Scientist: The target is the FAD-binding domain of rabbit inducible nitric oxide synthase: KNLFTMRLRSLQNLHSEKSSRTTLLVQLTFEGSRGPSYLPGEHLGIFPGNQTGLVQGILERVVDCSSPDQTVCLEVHDESGSYWVKDKRLPPCSLRQALTYFLDITTPPTQLQLHKLARFATEETHRQRLEALCQPSEYNDWKFSNNPTFLEVLEEFPSLRVPAAFLLSQLPILKPRYYSISSSQDHTPSEVHLTVAVVTYRTRDGQGPLHHGVCSTWINNLKPEDPVPCFVRSVSGFQLP

The starting minibinder is: MSEITKREQYRFLARFVAEITGNPAMLRGAEEAAADRPFDDDDDDDDERPIAVRIRFIEDGRVLTARLEDDDD

This is the structural model for those sequences.
Amino acid sequence: KNLFTMRLRSLQNLHSEKSSRTTLLVQLTFEGSRGPSYLPGEHLGIFPGNQTGLVQGILERVVDCSSPDQTVCLEVHDESGSYWVKDKRLPPCSLRQALTYFLDITTPPTQLQLHKLARFATEETHRQRLEALCQPSEYNDWKFSNNPTFLEVLEEFPSLRVPAAFLLSQLPILKPRYYSISSSQDHTPSEVHLTVAVVTYRTRDGQGPLHHGVCSTWINNLKPEDPVPCFVRSVSGFQLP
Amino acid sequence: MSEITKREQYRFLARFVAEITGNPAMLRGAEEAAADRPFDDDDDDDDERPIAVRIRFIEDGRVLTARLEDDDD
């Protein structure tokens, strides 16, 4: 009911051409006469995709992935050790589809993920460094300074031989992002308008690589008529009779 | 309430991706998995993941298995 696909009608940068910042007026439309129902203060949740450059960079560094576009099913061993069962986190999909639409590849890996990665490093110095990062003070310093994406971890530790099954089983699920709806159904009954700041920043106090917000950048790259998977999120405690 | 469940999100997104990429097996598999097992919204966000895993290629049946931790730890 509140899950639906809209189409991009237009993007308009609200800053002047001379500004280094980009804030988009995003105009989404329904086919047909009835748009989603929403109340003042509600948000539109959008399911983003990861950028193709990040996805491709990971695919180029994953062992055993000669077929990144073939559909796979992730299976896990149950606690008893007797059976393989289908994982419920992901649908059957290709590795490229998973990395693009279902998995979070930009949030820095957790200490537990780094511990699991260490066993796949073929150089001892990389393995020892990954294990040292599992200590809380080392981890926090490294994370705060670098805020690394998964691809940046693979680049920092190039001897990692990470299997595709690691990616599908260990990376977090990509979550939707939320934007306040700036339109009124009285004025634009078949459209939803959003104001979206395009997020970018550099790590290491400006000396590191440029990072991009996942959803704001995905939106910035949309073309007219591109489908946008979304839903309306209610404001808790706000209800008219 | 207007909140959607993780199961509803999962099925919707799987359908969306299947349609935009032309992969109908994804939608069928997602619907079968959701019907066969309880879908707990809290479990989708958990920080504990399985350590014995494999991927099965649907088209040719190849299987790639990985173990993500040593038993001796």
């Amino acid at each position: 009911k509140n899950l639906f696909t809209m189409r991009l009608r237009s993007l308009q940068n609200l800053h002047s051409e001379k500004s280094s910042r980009t804030t988009l007026l995003v105009q989404l439309t329904f086919e047909g006469s009835r748009g989603p129902s929403y109340l003042p203060g509600e948000h539109l949740g959008i399911f983003p995709g990861n950028q193709t450059g990040l996805v491709q960079g990971i695919l180029e560094r994953v062992v055993d992935c000669s077929s990144p576009d073939q559909t796979v099913c992730l299976e896990v061993h149950d606690e008893s050790g007797s059976y393989w069962v289908k994982d419920k986190r992901l649908p059957p999909c290709s590795l490229r589809q998973a990395l693009t639409y279902f998995l979070d590849i930009t949030t820095p890996p957790t200490q537990l993920q780094l511990h699991k990665l260490a066993r796949f490093a073929t150089e001892e110095t990389h393995r020892q460094r990954l294990e040292a990062l599992c200590q809380p003070s080392e981890y926090n310093d490294w994370k705060f300074s670098n805020n690394p994406t998964f691809l940046e971890v693979l680049e920092e530790f190039p001897s990692l031989r990470v299997p595709a099954a690691f990616l599908l089983s260990q990376l977090p699920i990509l979550k939707p992002r939320y934007y306040s709806i700036s339109s009124s159904q009285d004025h634009t009954p078949s459209e939803v308008h959003l104001t979206v700041a395009v997020v970018t920043y550099r790590t290491r106090d400006g000396q590191g690589p440029l990072h991009h917000g996942v959803c704001s950048t995905w939106i910035n790259n949309l073309k007219p008529e591109d489908p946008v998977p979304c839903f309306v999120r209610s404001v808790s405690g706000f209800q008219l009779p | 309430m207007s909140e959607i469940t993780k199961r509803e999100q999962y099925r919707f997104l799987a359908r969306f991706v299947a349609e935009i990429t032309g992969n109908p097996a994804m939608l069928r598999g997602a619907e079968e998995a959701a019907a066969d097992r309880p879908f707990d919204d809290d479990d989708d966000d958990d920080d504990e993941r399985p350590i014995a895993v494999r991927i099965r290629f649907i088209e040719d049946g190849r299987v790639l298995t990985a173990r993500l931790e040593d038993d001796d730890d």

All structures and outcomes here are computed predictions, with no experimental measurement behind them.

What do the binder substitutions Q9R, I51T and V53A do in the first trial?

Colleague: Predicted binding is essentially unchanged, so the starting design remains the baseline. In the binder's first strand, the smaller A53 keeps target A165 but loses S169. Binder T51 gains a hydrogen bond to target H77's backbone, while R9 only grazes target F47.

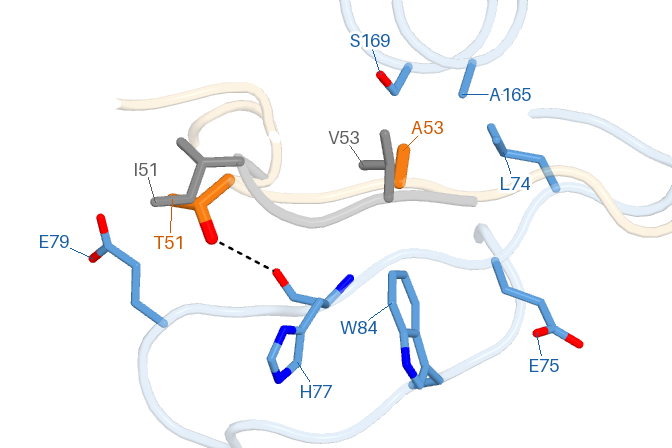
V53A and I51T near target H77, E79, A165 and S169, with old side chains gray, new ones orange and target residues blue. Each close-up shows one of several predicted models, with close polar atoms joined by dashes; a bond that most other predictions lack is treated as absent in the text.

Scientist: What about M26L, A52G and D70E?

Colleague: They are computed to be neutral and are not kept. In the second helix, L26 retains target P91, C93 and F102 but loses P92 and Q97. G52 still pairs with target H77, a backbone bond that needs no side chain. D70E gives up a salt bridge to target R119.

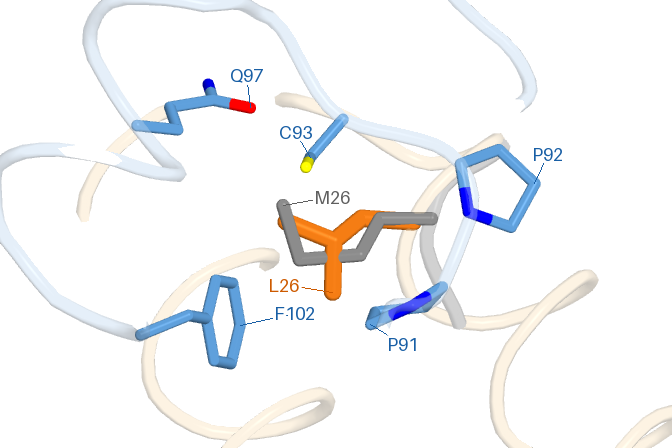
M26L beside target P91, P92, C93, Q97 and F102.

Scientist: And F12Y, N23Y and D60Q?

Colleague: That design is predicted to bind more weakly. In the first helix, Y12 adds hydrogen bonds to target F4 and T5, and loop residue Q60 adds one to target Q70. However, N23Y trades bonds to target T71 and Q97 for one to D69's backbone, which may outweigh those gains.

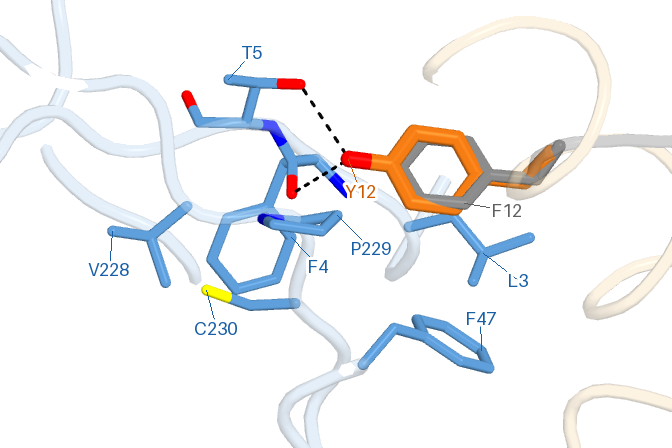
F12Y among target L3, F4, T5, F47 and P229.

Scientist: How do F12H, D47N and I51T fare?

Colleague: They are predicted to stabilize the complex and become the baseline. H12 gives up packing against target F47 and P229, but its polar ring bonds to the backbones of target F4 and C230. In the binder's loop, N47 settles against target L112, while T51 only brushes target K116. No single substitution can take the credit.

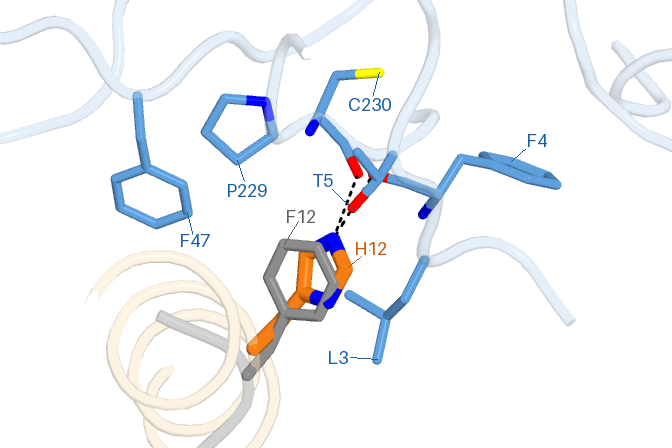
F12H near target F4, F47, P229 and C230.

Scientist: From there, what do L13I, R56M and R62T do?

Colleague: The set is computed to be unfavorable. I13 still touches target F47 and F102, so the lost arginines seem likelier causes. M56 cannot form the salt bridge to target E75, and the short T62, in the second strand, loses hydrogen bonds to target S67 and Q70.

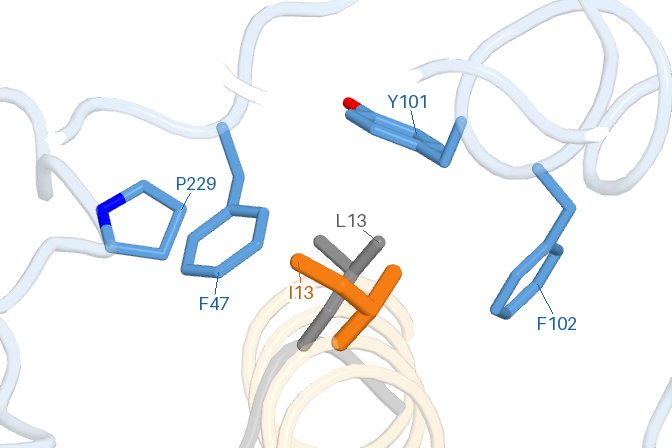
L13I beside target F47, Y101 and F102.

Scientist: What happens with H12F, V53A and R67E?

Colleague: Predicted affinity hardly moves, and the baseline stays. F12 exchanges histidine's hydrogen bonds for broader nonpolar packing. A53 makes only glancing contacts, and E67 loses a backbone bond to target R119, both apparently tolerable here.

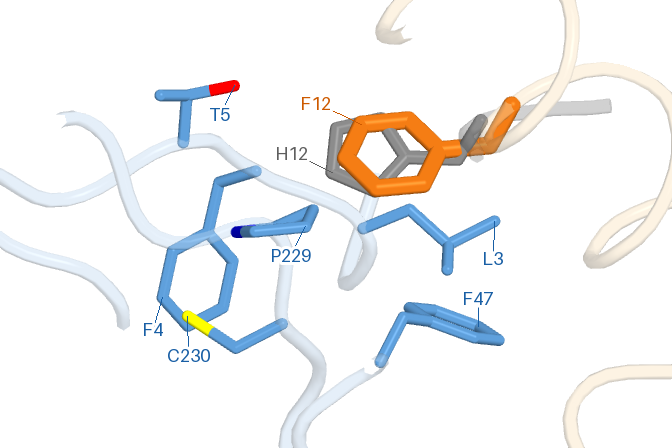
H12F among target L3, F4, F47 and P229.

Scientist: And H12L, V53Y and D70T?

Colleague: This design is predicted to bind far more weakly. L12 retains only target L3. Y53 leaves target A165 for L74 and V76, suggesting that a large ring fits poorly where valine sits. T70 gains a hydrogen bond to target R119, evidently too little to compensate.

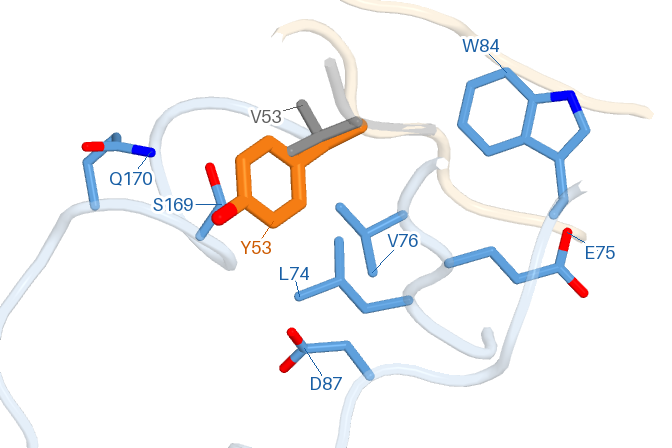
V53Y near target L74, V76 and S169.

Scientist: What comes of Q9W, V53H and R54V?

Colleague: They are predicted to destabilize the complex greatly. Although W9 adds contact with target P176, H53 shifts away from target A165 just as tyrosine does, again hinting at a size limit. V54 keeps its backbone pairing with target E75 but loses the salt bridge.

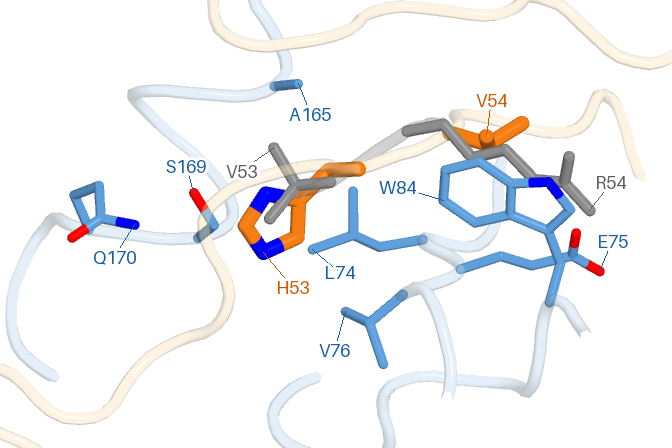
V53H and R54V beside target E75, W84, A165 and S169.

Scientist: How about Q9K, R54E and R62Y?

Colleague: Weaker binding is predicted. K9 preserves contact with target F47 and F231. E54 replaces target E75's positive partner with another acid, and Y62 loses the bonds to target S67 and Q70. Either loss could account for the result.

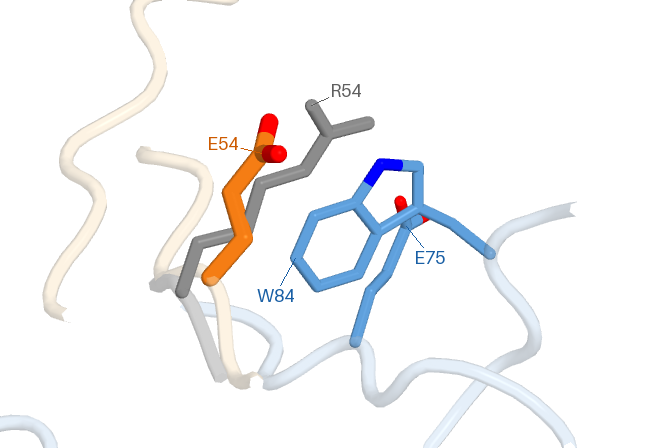
R54E beside target E75 and W84.

Scientist: What do A52Q, R56Y and L64A change?

Colleague: They are computed to make little difference and are not carried forward. Q52 and Y56 maintain backbone pairing with target H77 and C73. Binder position 56 loses its salt bridge to target E75, and position 64 its contact with target D64, so both interactions appear dispensable.

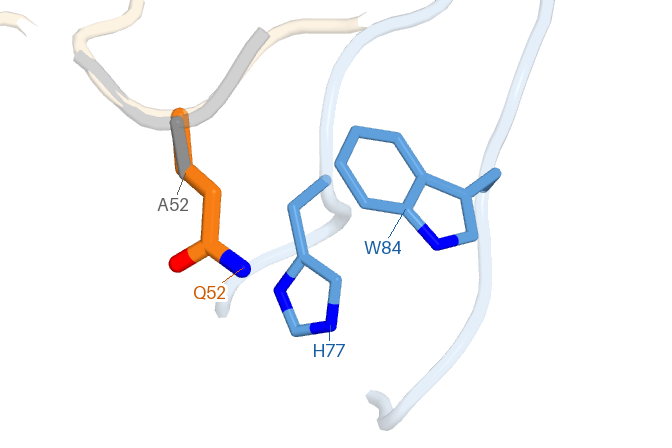
A52Q near target H77 and W84.

Scientist: And H12F with M26I and P38D?

Colleague: This combination is predicted to bind more tightly and becomes the baseline. F12 regains target F47 and P229, I26 sits against target P91, C93 and F102, and loop residue D38 has no lasting contact. Binder Y10 and A33 also engage target K88. Since H12F appears in a neutral trial too, the accompanying substitutions probably matter.

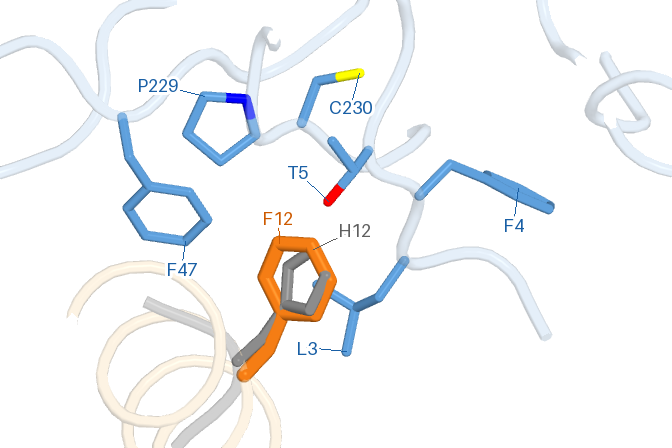
H12F near target L3, F4, F47 and P229.

Scientist: On that baseline, what about Y10Q, R37K and R54E?

Colleague: They are predicted to destabilize the complex. Q10 loses tyrosine's packing against target P91 and its bond to K88's backbone, while binder K37 also lets go of target K88. E54 puts a negative charge near target E75, plausibly turning attraction into repulsion.

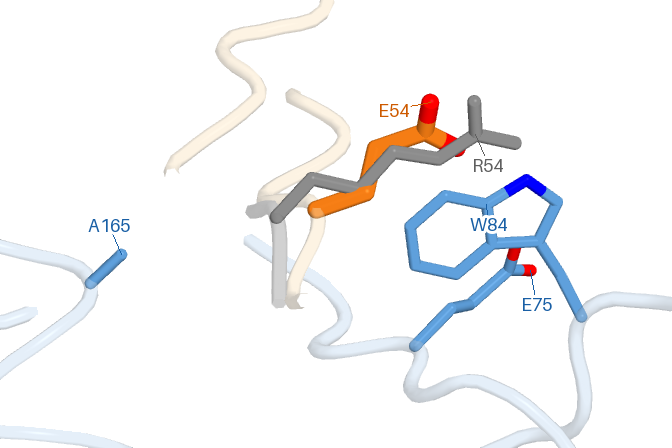
R54E near target E75, W84 and A165.

Scientist: How do I4N, L64N and D73H compare?

Colleague: Computed binding stays about level, so the baseline stands. Binder N4 loses the contacts with target N2, L3 and F231, while N64 gains a hydrogen bond to target D64. These may cancel, or both may matter little. Binder position 73 has no steady contact either way.

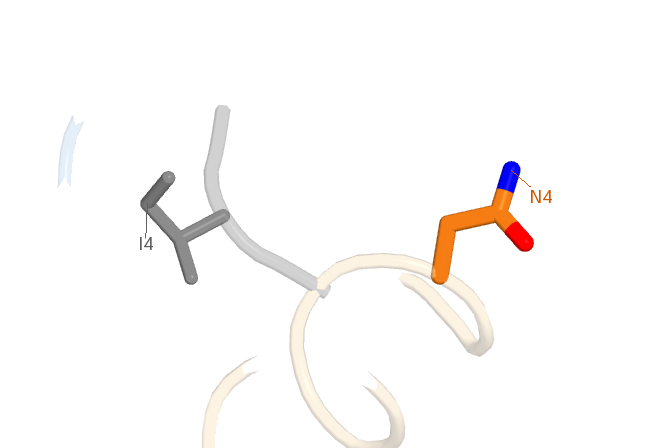
I4N, with the old binder laid onto the new pose and no target residue close enough to draw.

Scientist: What follows from Y10L, F57L and L68V?

Colleague: The result is computed to be strongly unfavorable. L10 cannot make tyrosine's bond to target K88, and strand residue L57 loses target V72. In the loop, the shorter V68 keeps target F166 and gains A165 but loses K116, F120 and Q170. These losses may add up.

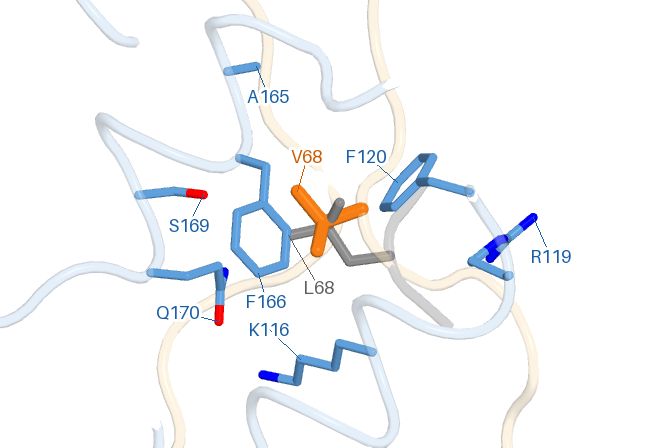
L68V among target K116, F120, A165, F166 and Q170.

Scientist: And P50I, R67K and L68E?

Colleague: That design is predicted to bind more weakly. I50 and K67 lose backbone hydrogen bonds to target Q170 and R119, respectively. E68 holds none of leucine's contacts, probably because a charged group suits target F120 and F166 poorly.

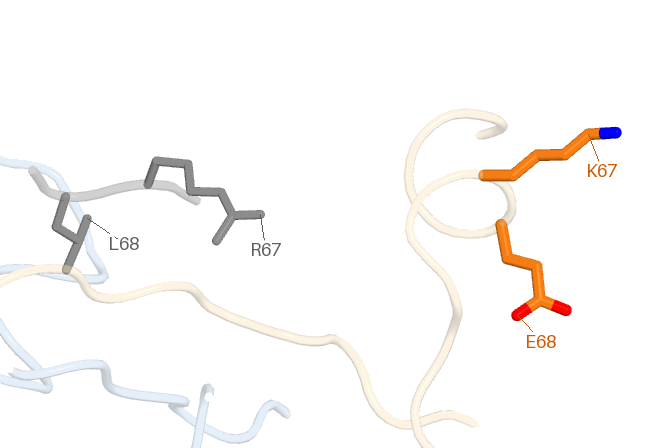
L68E and R67K, with the old binder laid onto the new pose and no target residue close enough to draw.

Scientist: Which design comes out best overall?

Colleague: The one carrying M26I, P38D, D47N and I51T, with position 12 back to phenylalanine. It is predicted to bind more tightly than the start, with a confidently modelled interface: MSEITKREQYRFLARFVAEITGNPAILRGAEEAAADRDFDDDDDDDNERPTAVRIRFIEDGRVLTARLEDDDD

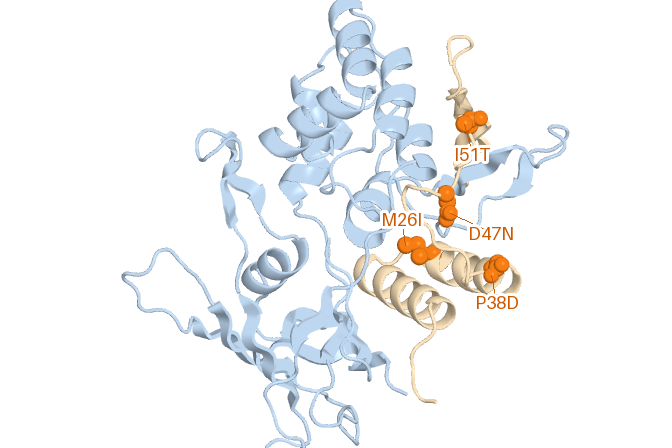
The final complex, with the target pale blue, the binder pale orange and side chains that differ from the start as orange spheres.

Scientist: What does this target want from a binder?

Colleague: Substitutions come in groups here, so each preference is an inference. In the binder's helices, the predictions favor phenylalanine or histidine at 12, against target L3 and F4, and nonpolar residues at 13, 17 and 26 around target F102. They also favor keeping the hydrogen-bonding side chains of binder Y10 and N23.

The binder's first strand pairs with the target backbone between T71 and H77. There, the predictions favor a small valine or alanine at 53, arginine at 54 for target E75, and phenylalanine at 57 against target V72. Further along, they favor R62 reaching target S67 and Q70, and L68 covering target F120 and F166. Binder positions 4, 52 and 64 appear more forgiving.

The predictions argue against rings at 53, removing or reversing the charge at 54, losing the hydrogen bonds at 62, and shortening or charging the side chain at 68.